# Working through a nanobody interface with a dioxygenase LigA domain protein

The target is an extradiol ring-cleavage dioxygenase LigAB LigA subunit domain-containing protein from Gammaproteobacteria.

Target sequence: MSTLSQFINDLATNLKLQQDFLDDPAATMQSYGLQSHEIDAVLAGDKVKVEQLTGHAVLPVTFIFPAK

Starting nanobody: EVQLVESGGGVVQPGGSLRLSCAASGFTFSKHPMSWVRQAPGKGPEWVSWISGNGGLTFYADSVKGRFTISRDNSKNTLYLQMNSLRPEDTALYYCATDGSRSRGFGSSSQGTLVTVSS

Structure prediction before any mutation:
Amino acid sequence: MSTLSQFINDLATNLKLQQDFLDDPAATMQSYGLQSHEIDAVLAGDKVKVEQLTGHAVLPVTFIFPAK
Amino acid sequence: EVQLVESGGGVVQPGGSLRLSCAASGFTFSKHPMSWVRQAPGKGPEWVSWISGNGGLTFYADSVKGRFTISRDNSKNTLYLQMNSLRPEDTALYYCATDGSRSRGFGSSSQGTLVTVSS
Repeated sequence: MSTLSQFINDLATNLKLQQDFLDDPAATMQSYGLQSHEIDAVLAGDKVKVEQLTGHAVLPVTFIFPAK
Repeated sequence: EVQLVESGGGVVQPGGSLRLSCAASGFTFSKHPMSWVRQAPGKGPEWVSWISGNGGLTFYADSVKGRFTISRDNSKNTLYLQMNSLRPEDTALYYCATDGSRSRGFGSSSQGTLVTVSS
């Protein structure tokens, strides 16, 4: 599972991470260990890149990535 | 000056639906991701959902996934939250937030729209 996949799963349940993400999304993702190209893809809303980076269709966790 | 004004809250029975709106002004709305946050009585703030500036990417808290839908209309500078299959535990003050959320009304503002789900 990629670091970006781990971040998305943690964000869905981790209150501290959620608060940090609301305050400064870029800094939070950087501190979590995400690379610049991953952070850029999320902030740009590039669904295709995020699905490619996470392997969205093969994620083993309960989080379902929005299809839109 | 940045302004975020929430509306659409009310009292509904469990299983009901509501649609919240957040009217934004004072900044370039389409360049900023937005979130919905809620605060239930006696509890800390809980993140509900997030949407990218262009609307192409959305994230949800597990507690609302499959029941709530975040959306935005950048031509109207408006953020929405469609809430379906409402439960009593969804009762909270709902407010919208952008980057820098803690400085813009996170836990300190009287703003927001109240949703009460009661049998």

Nothing here was measured: all structures and effects on binding are a model's predictions.

## 1. N54I and D99L

What happens when two polar binder residues, N54 in CDR2 and D99 in CDR3, become hydrophobic?

Prediction: The mutant scores below the starting nanobody, which remains the working design. Neither can be placed reliably on the target, so contacts offer no explanation.

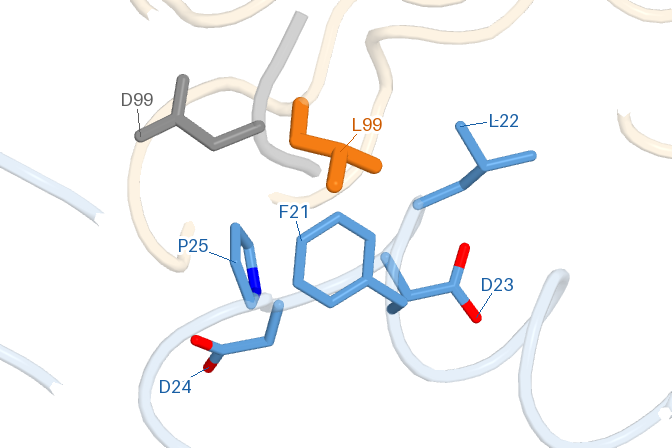
D99L beside target F21 to P25, with the old side chain gray, the new one orange and target residues blue. In every panel, a dashed line is a polar contact in that particular model; the text counts only contacts that most of the models share.

## 2. G56W

How does tryptophan fare in place of this CDR2 glycine?

Prediction: The predicted effect is negative, and G56 stays. There is no dependable binding geometry to interpret before or after.

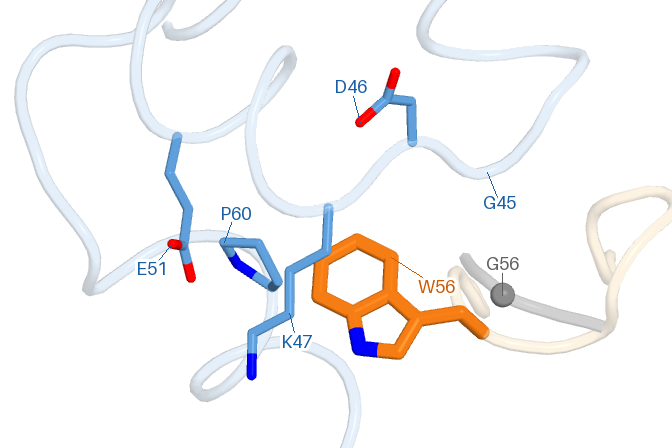
G56W with target G45, K47 and E51.

## 3. S101R and R102T

What comes of moving the CDR3 arginine one position earlier and leaving threonine behind?

Prediction: The pair is predicted to be neutral and is not kept. Net charge is unchanged, and the placement remains uncertain.

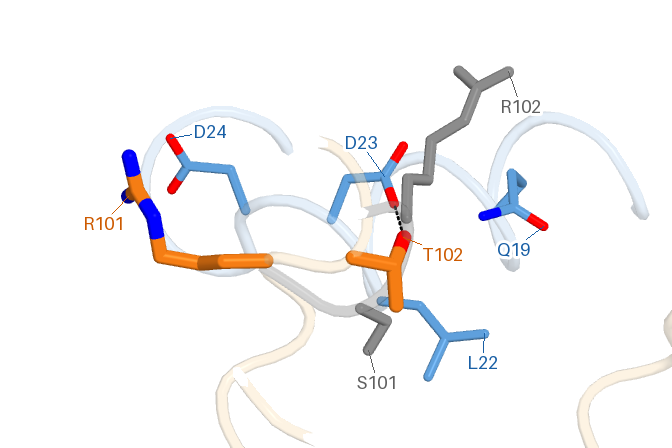
S101R and R102T with target Q19, L22, D23 and D24.

## 4. G53M

What does methionine do in place of the CDR2 glycine at 53?

Prediction: This mutant is expected to be a far stronger binder and becomes the working design. The nanobody now settles into a defined position, where M53 rests against target L43 and A44 and forms a backbone-to-backbone hydrogen bond with L43. Glycine could make that bond too, so the gain plausibly comes from covering nonpolar helix residues and making the loop less flexible.

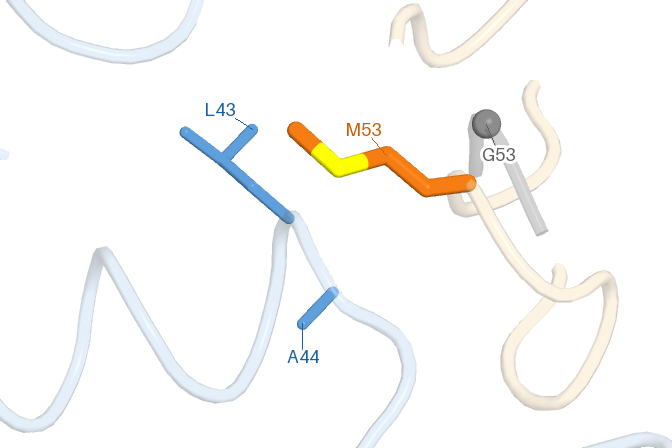
G53M with target L43 and A44.

## 5. N54W

How does the neighboring asparagine respond to replacement by tryptophan?

Prediction: N54W is predicted to be strongly deleterious and is dropped. N54 hydrogen-bonds to the backbone of target A44 and G45 and lies against G45, whereas the mutant has no reliable placement. A compact amide probably suits this exposed helix end better than a bulky ring.

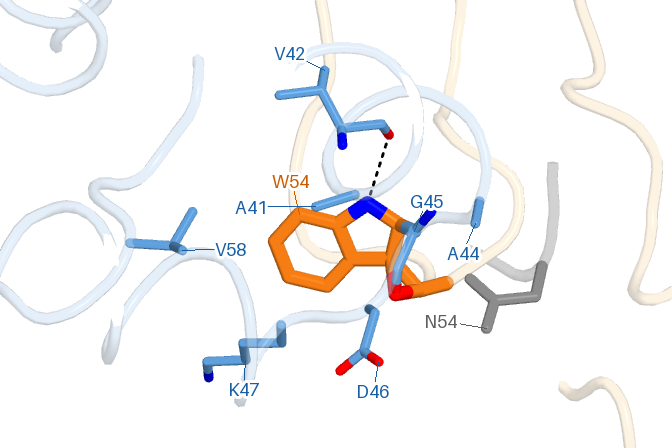
N54W with target A44, G45 and D46.

## 6. S52V

What follows when this CDR2 serine becomes valine?

Prediction: The mutant scores far below the working design, so S52 stays. Serine only grazes target V42 to G45, yet valine leaves the docking uncertain. There may be too little room for a branched side chain.

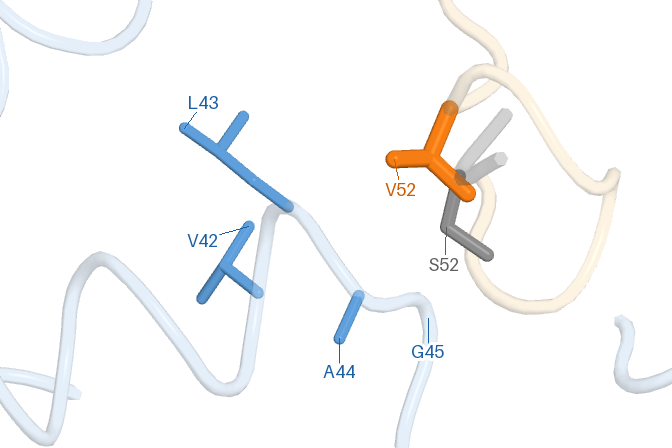
S52V with target V42 to G45.

## 7. P33M

How does methionine compare with proline in CDR1?

Prediction: The predicted effect is strongly negative, and P33 is retained. Proline sits against target L43, while methionine gives no well-defined complex. Both are nonpolar, suggesting that proline's compact shape or rigidity matters.

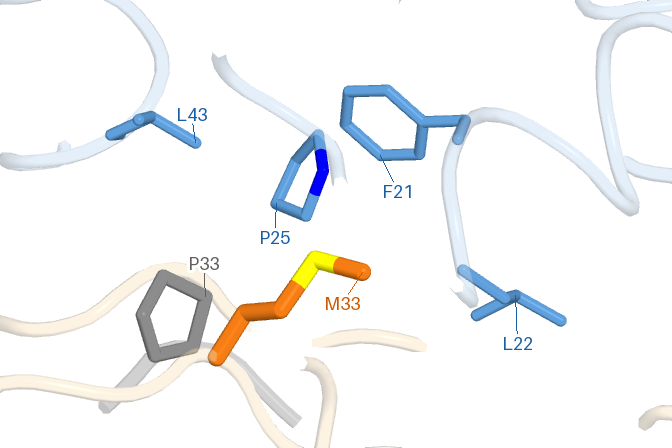
P33M with target F21, L22, P25 and L43.

## 8. D99M

What is the effect of trading the CDR3 aspartate for uncharged methionine?

Prediction: The mutant scores about level with the working design and is not adopted. D99 leans on target P25, whereas M99 only brushes target L22. Binder K65 gains a hydrogen bond to target T62, but binder V37 loses its packing with target L22, as does binder W50 with target V42 and L43. These changes may offset one another.

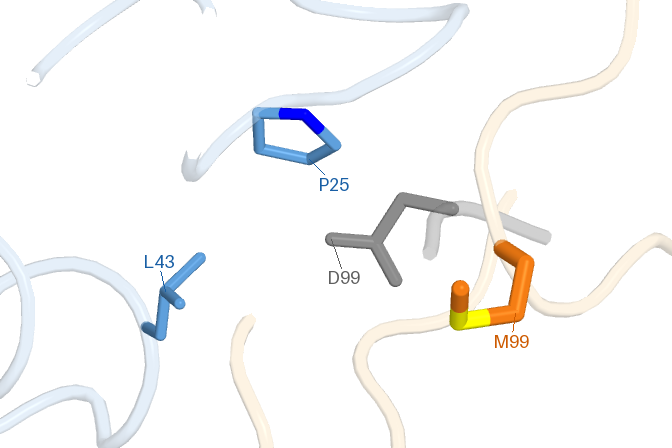
D99M with target P25 and L43.

## 9. G55W and D99W

What do tryptophans in both CDR2 and CDR3 bring?

Prediction: This mutant is expected to be a much weaker binder and is set aside. G55 has no lasting target contact and D99 meets target P25; with both replaced, the complex is poorly defined. Loop strain or crowding is possible, but neither replacement can be singled out.

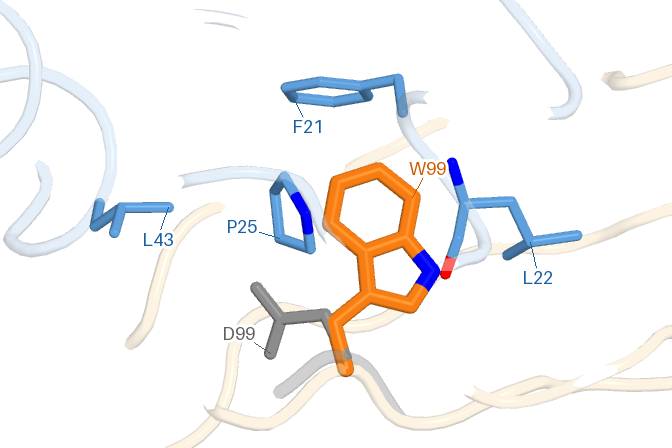
D99W with target F21, L22, P25 and L43.

## 10. S52T and T58Y

What if two CDR2 side chains grow while keeping their hydroxyl groups?

Prediction: The pair is predicted to be strongly deleterious and is discarded. S52 lightly touches target V42 to G45, and T58 skims target P60 and V61. The mutant has no settled position, hinting that size matters at one or both sites.

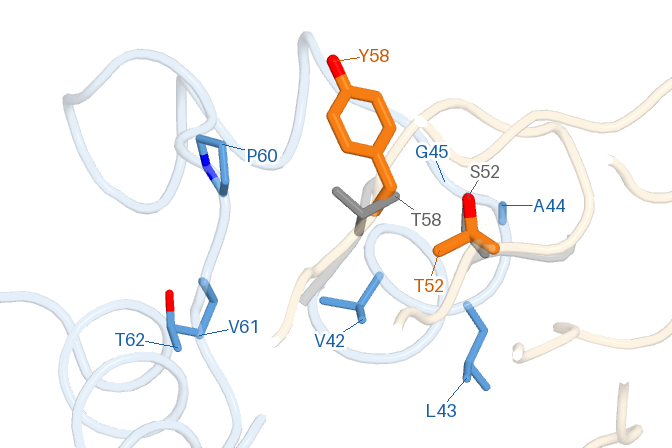
S52T and T58Y with target V42 to G45 and P60 to T62.

## 11. S52Y and T58L

How do tyrosine and leucine fare at those same positions?

Prediction: The mutant scores far below the working design, which stands. The light contacts of S52 and T58 give way to uncertain docking. A ring may overfill position 52, though T58L could also contribute.

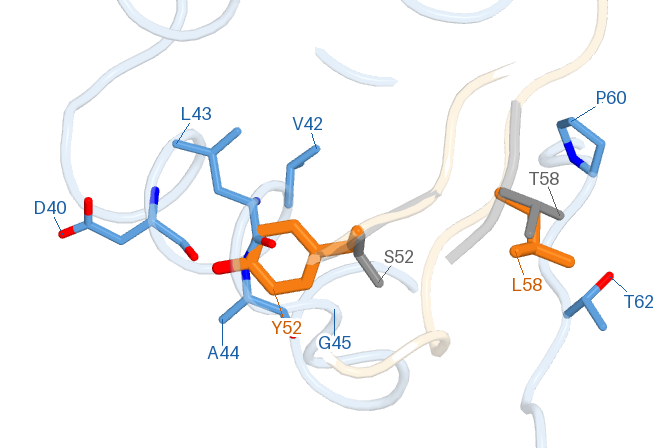
S52Y and T58L, laid onto the earlier design's pose, with target V42 to G45, P60 and T62.

## 12. I51F and G55P

What happens when CDR2 receives a phenylalanine and a proline?

Prediction: The predicted effect is large and negative, so neither is kept. Neither I51 nor G55 steadily touches the target, yet the mutant cannot be placed reliably. The cause may be internal, since proline restricts the backbone and phenylalanine needs extra room.

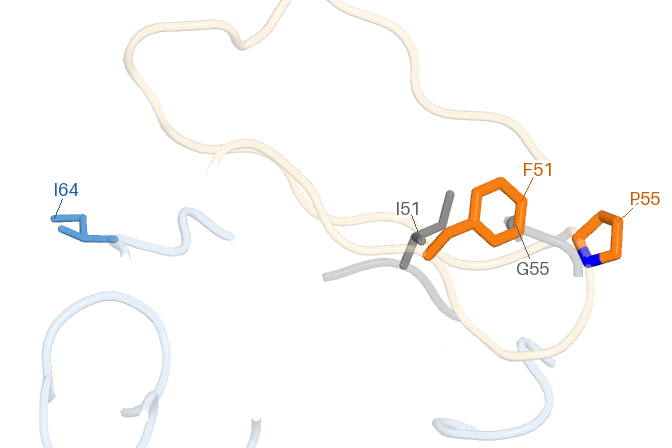
I51F and G55P with target I64.

## 13. F59H

How does histidine compare with this CDR2 phenylalanine?

Prediction: A much weaker binder is expected, and F59 stays. Its ring nestles among target I8, L11, F21 and V42, while histidine yields no trustworthy placement. The smaller, more polar ring is probably a poor match for this hydrophobic patch.

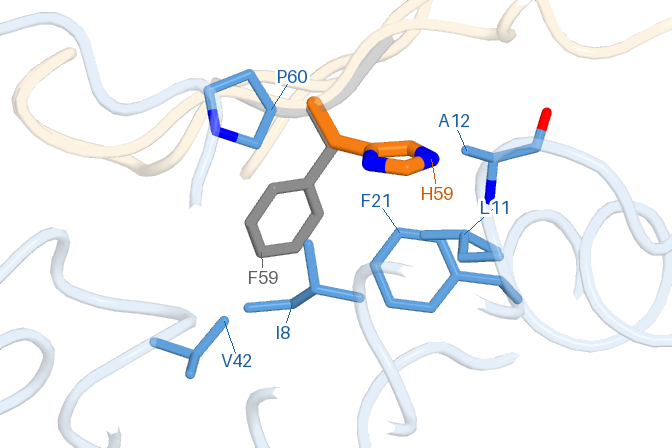
F59H, laid onto the earlier design's pose, with target I8, L11, F21 and V42.

## 14. P33A and L57D

What results from alanine in CDR1 together with aspartate in CDR2?

Prediction: The combination is predicted to be strongly deleterious and is dropped. P33 contacts target L43, and L57 covers target V42, G45 and V50; the mutant has no clear binding mode. Burying a charge on that nonpolar surface would likely be costly, but losing proline may matter too.

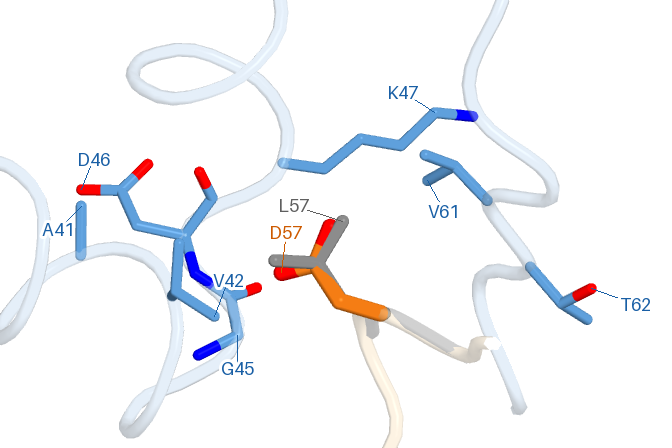
L57D, laid onto the earlier design's pose, with target V42, G45 and K47.

## 15. G56W and G107S

What does tryptophan at 56 do now, paired with a framework serine at 107?

Prediction: The predicted effect is positive, and both replacements join the working design. G56 only grazes target G45, K47 and T62, whereas W56 packs against K47, plausibly along the lysine's hydrocarbon stem. Binder L57 loses its packing with target G45, and position 107 has no steady contact either way.

The contacts point toward W56, but the pair is not separated here. G56W alone scores below the start in mutant 2, so its value may depend on M53 first positioning the loop.

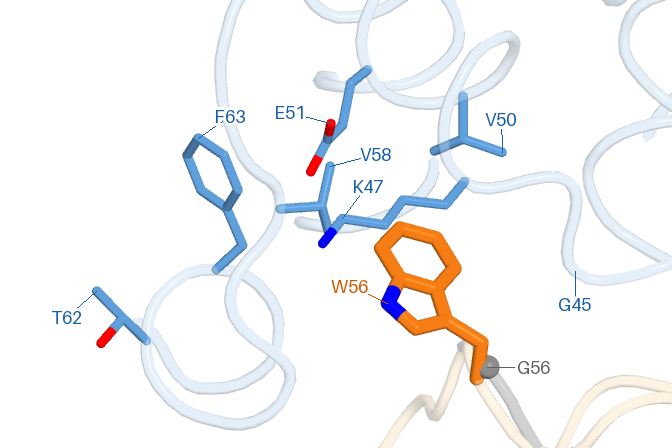
G56W with target G45, K47, V50 and E51.

## 16. S101R and F106L

What comes of arginine in CDR3 combined with leucine in the framework?

Prediction: The mutant scores above the working design and takes its place. S101 brushes target D23, but R101 makes no lasting target contact, nor does either residue at 106. The contacts do not explain the gain, and neither replacement can take sole credit.

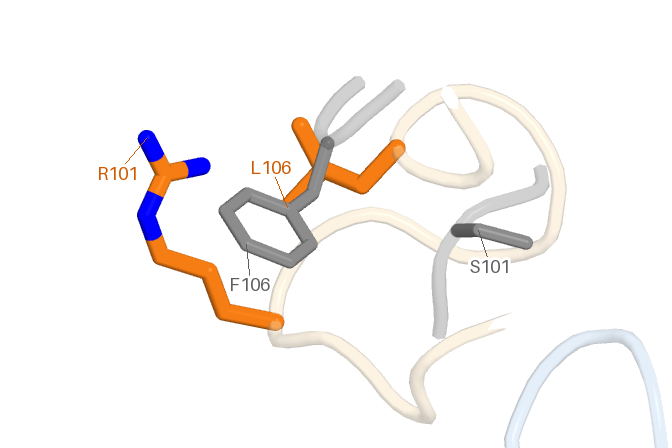
S101R and F106L, with the old binder laid onto the new pose and no target residue near enough to draw.

## 17. S52I and F59Y

What happens with isoleucine at 52 and a hydroxyl added to the ring at 59?

Prediction: This mutant is expected to be a far weaker binder and is not kept. S52 borders target V42 to G45 and F59 occupies the hydrophobic patch; replacing both leaves the docking uncertain. Crowding at 52 or a buried hydroxyl at 59 could be responsible.

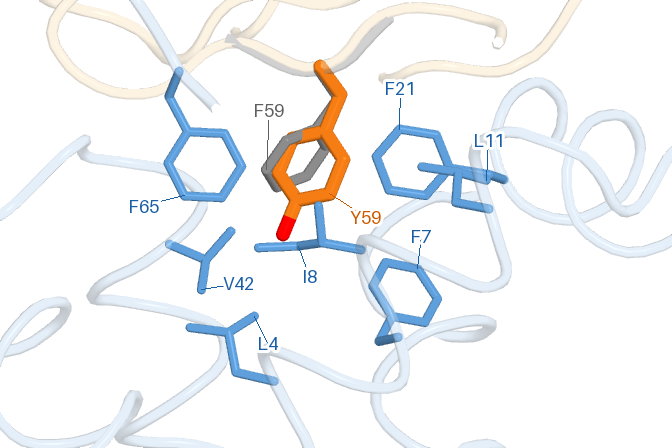
F59Y, laid onto the earlier design's pose, with target I8, L11, F21 and V42.

## 18. S52V and F59W

How do valine and tryptophan fare at these two positions?

Prediction: The predicted effect is strongly negative, leaving the working design unchanged. The light contacts of S52 and the hydrophobic packing of F59 give way to an ill-defined complex. S52V alone has a similar effect in mutant 6, so this says little about tryptophan.

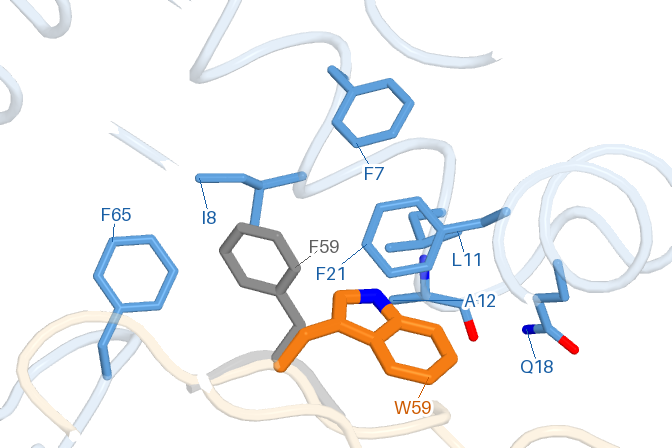
F59W, laid onto the earlier design's pose, with target F7, I8, L11 and F21.

## 19. S35R

What does a long, charged arginine do in place of this CDR1 serine?

Prediction: The mutant scores far below the working design, and S35 stays. Serine just reaches target L22, while arginine hydrogen-bonds to the backbone of target D23 and the nanobody shifts. Binder W47 trades target L11 and Q18 for L22 and D23, binder W50 gains target P25, and binder V37 loses target L22. The new contacts apparently do not repay the displaced packing.

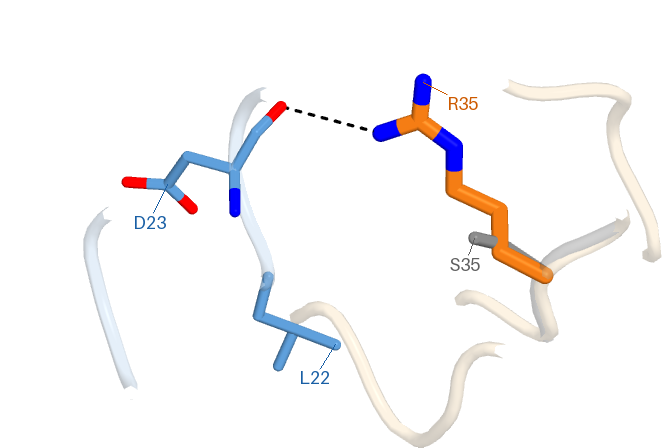
S35R, with the old binder laid onto the new pose, beside target L22 and D23.

## The resulting design

The best design is mutant 16, carrying G53M, G56W, S101R, F106L and G107S. It is expected to be a far stronger binder than the start, with moderate confidence in the modelled interface.

Final sequence: EVQLVESGGGVVQPGGSLRLSCAASGFTFSKHPMSWVRQAPGKGPEWVSWISMNGWLTFYADSVKGRFTISRDNSKNTLYLQMNSLRPEDTALYYCATDGRRSRGLSSSSQGTLVTVSS

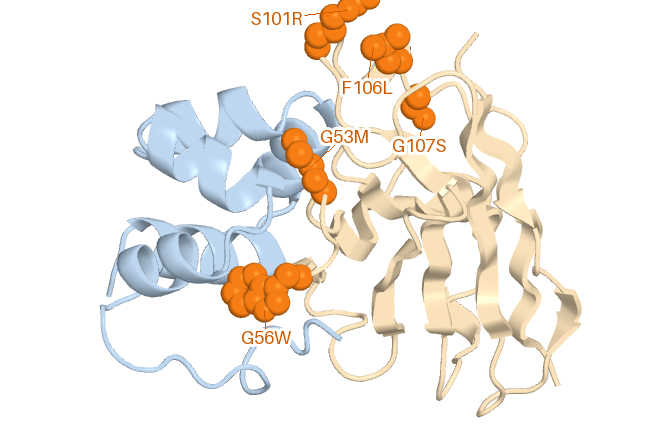
The whole final complex, with the target pale blue, the binder pale orange and side chains that differ from the start as orange spheres.

## What this target wants from a binder

The predictions favor nonpolar coverage of the target's helices, led by CDR2. Aromatic W50 and F59 together cover target I8, L11, F21, V42 and L43, while aliphatic M53 and L57 reach target V42 to A44 and V50. Methionine at 53 is the only isolated gain. With it present, a broad ring at 56 is accommodated against target G45, K47, V50 and E51. Outside CDR2, compact P33 meets target L43, V37 meets target L22, and W47 lies on target L11, Q18 and F21.

The predictions also favor a small amide at binder 54, bonded to the backbone of target A44 and G45. Other modelled polar links, untested by replacement, are backbone hydrogen bonds from binder P45 and D62 to target Q19 and A12, respectively, and a salt bridge from binder R104 to target D23.

They argue against enlarging binder S52, and against methionine at 33, arginine at 35, tryptophan at 54 or histidine at 59. Replacing binder G55 or putting a negative charge at 57 also looks unfavorable, though that evidence comes only from paired replacements.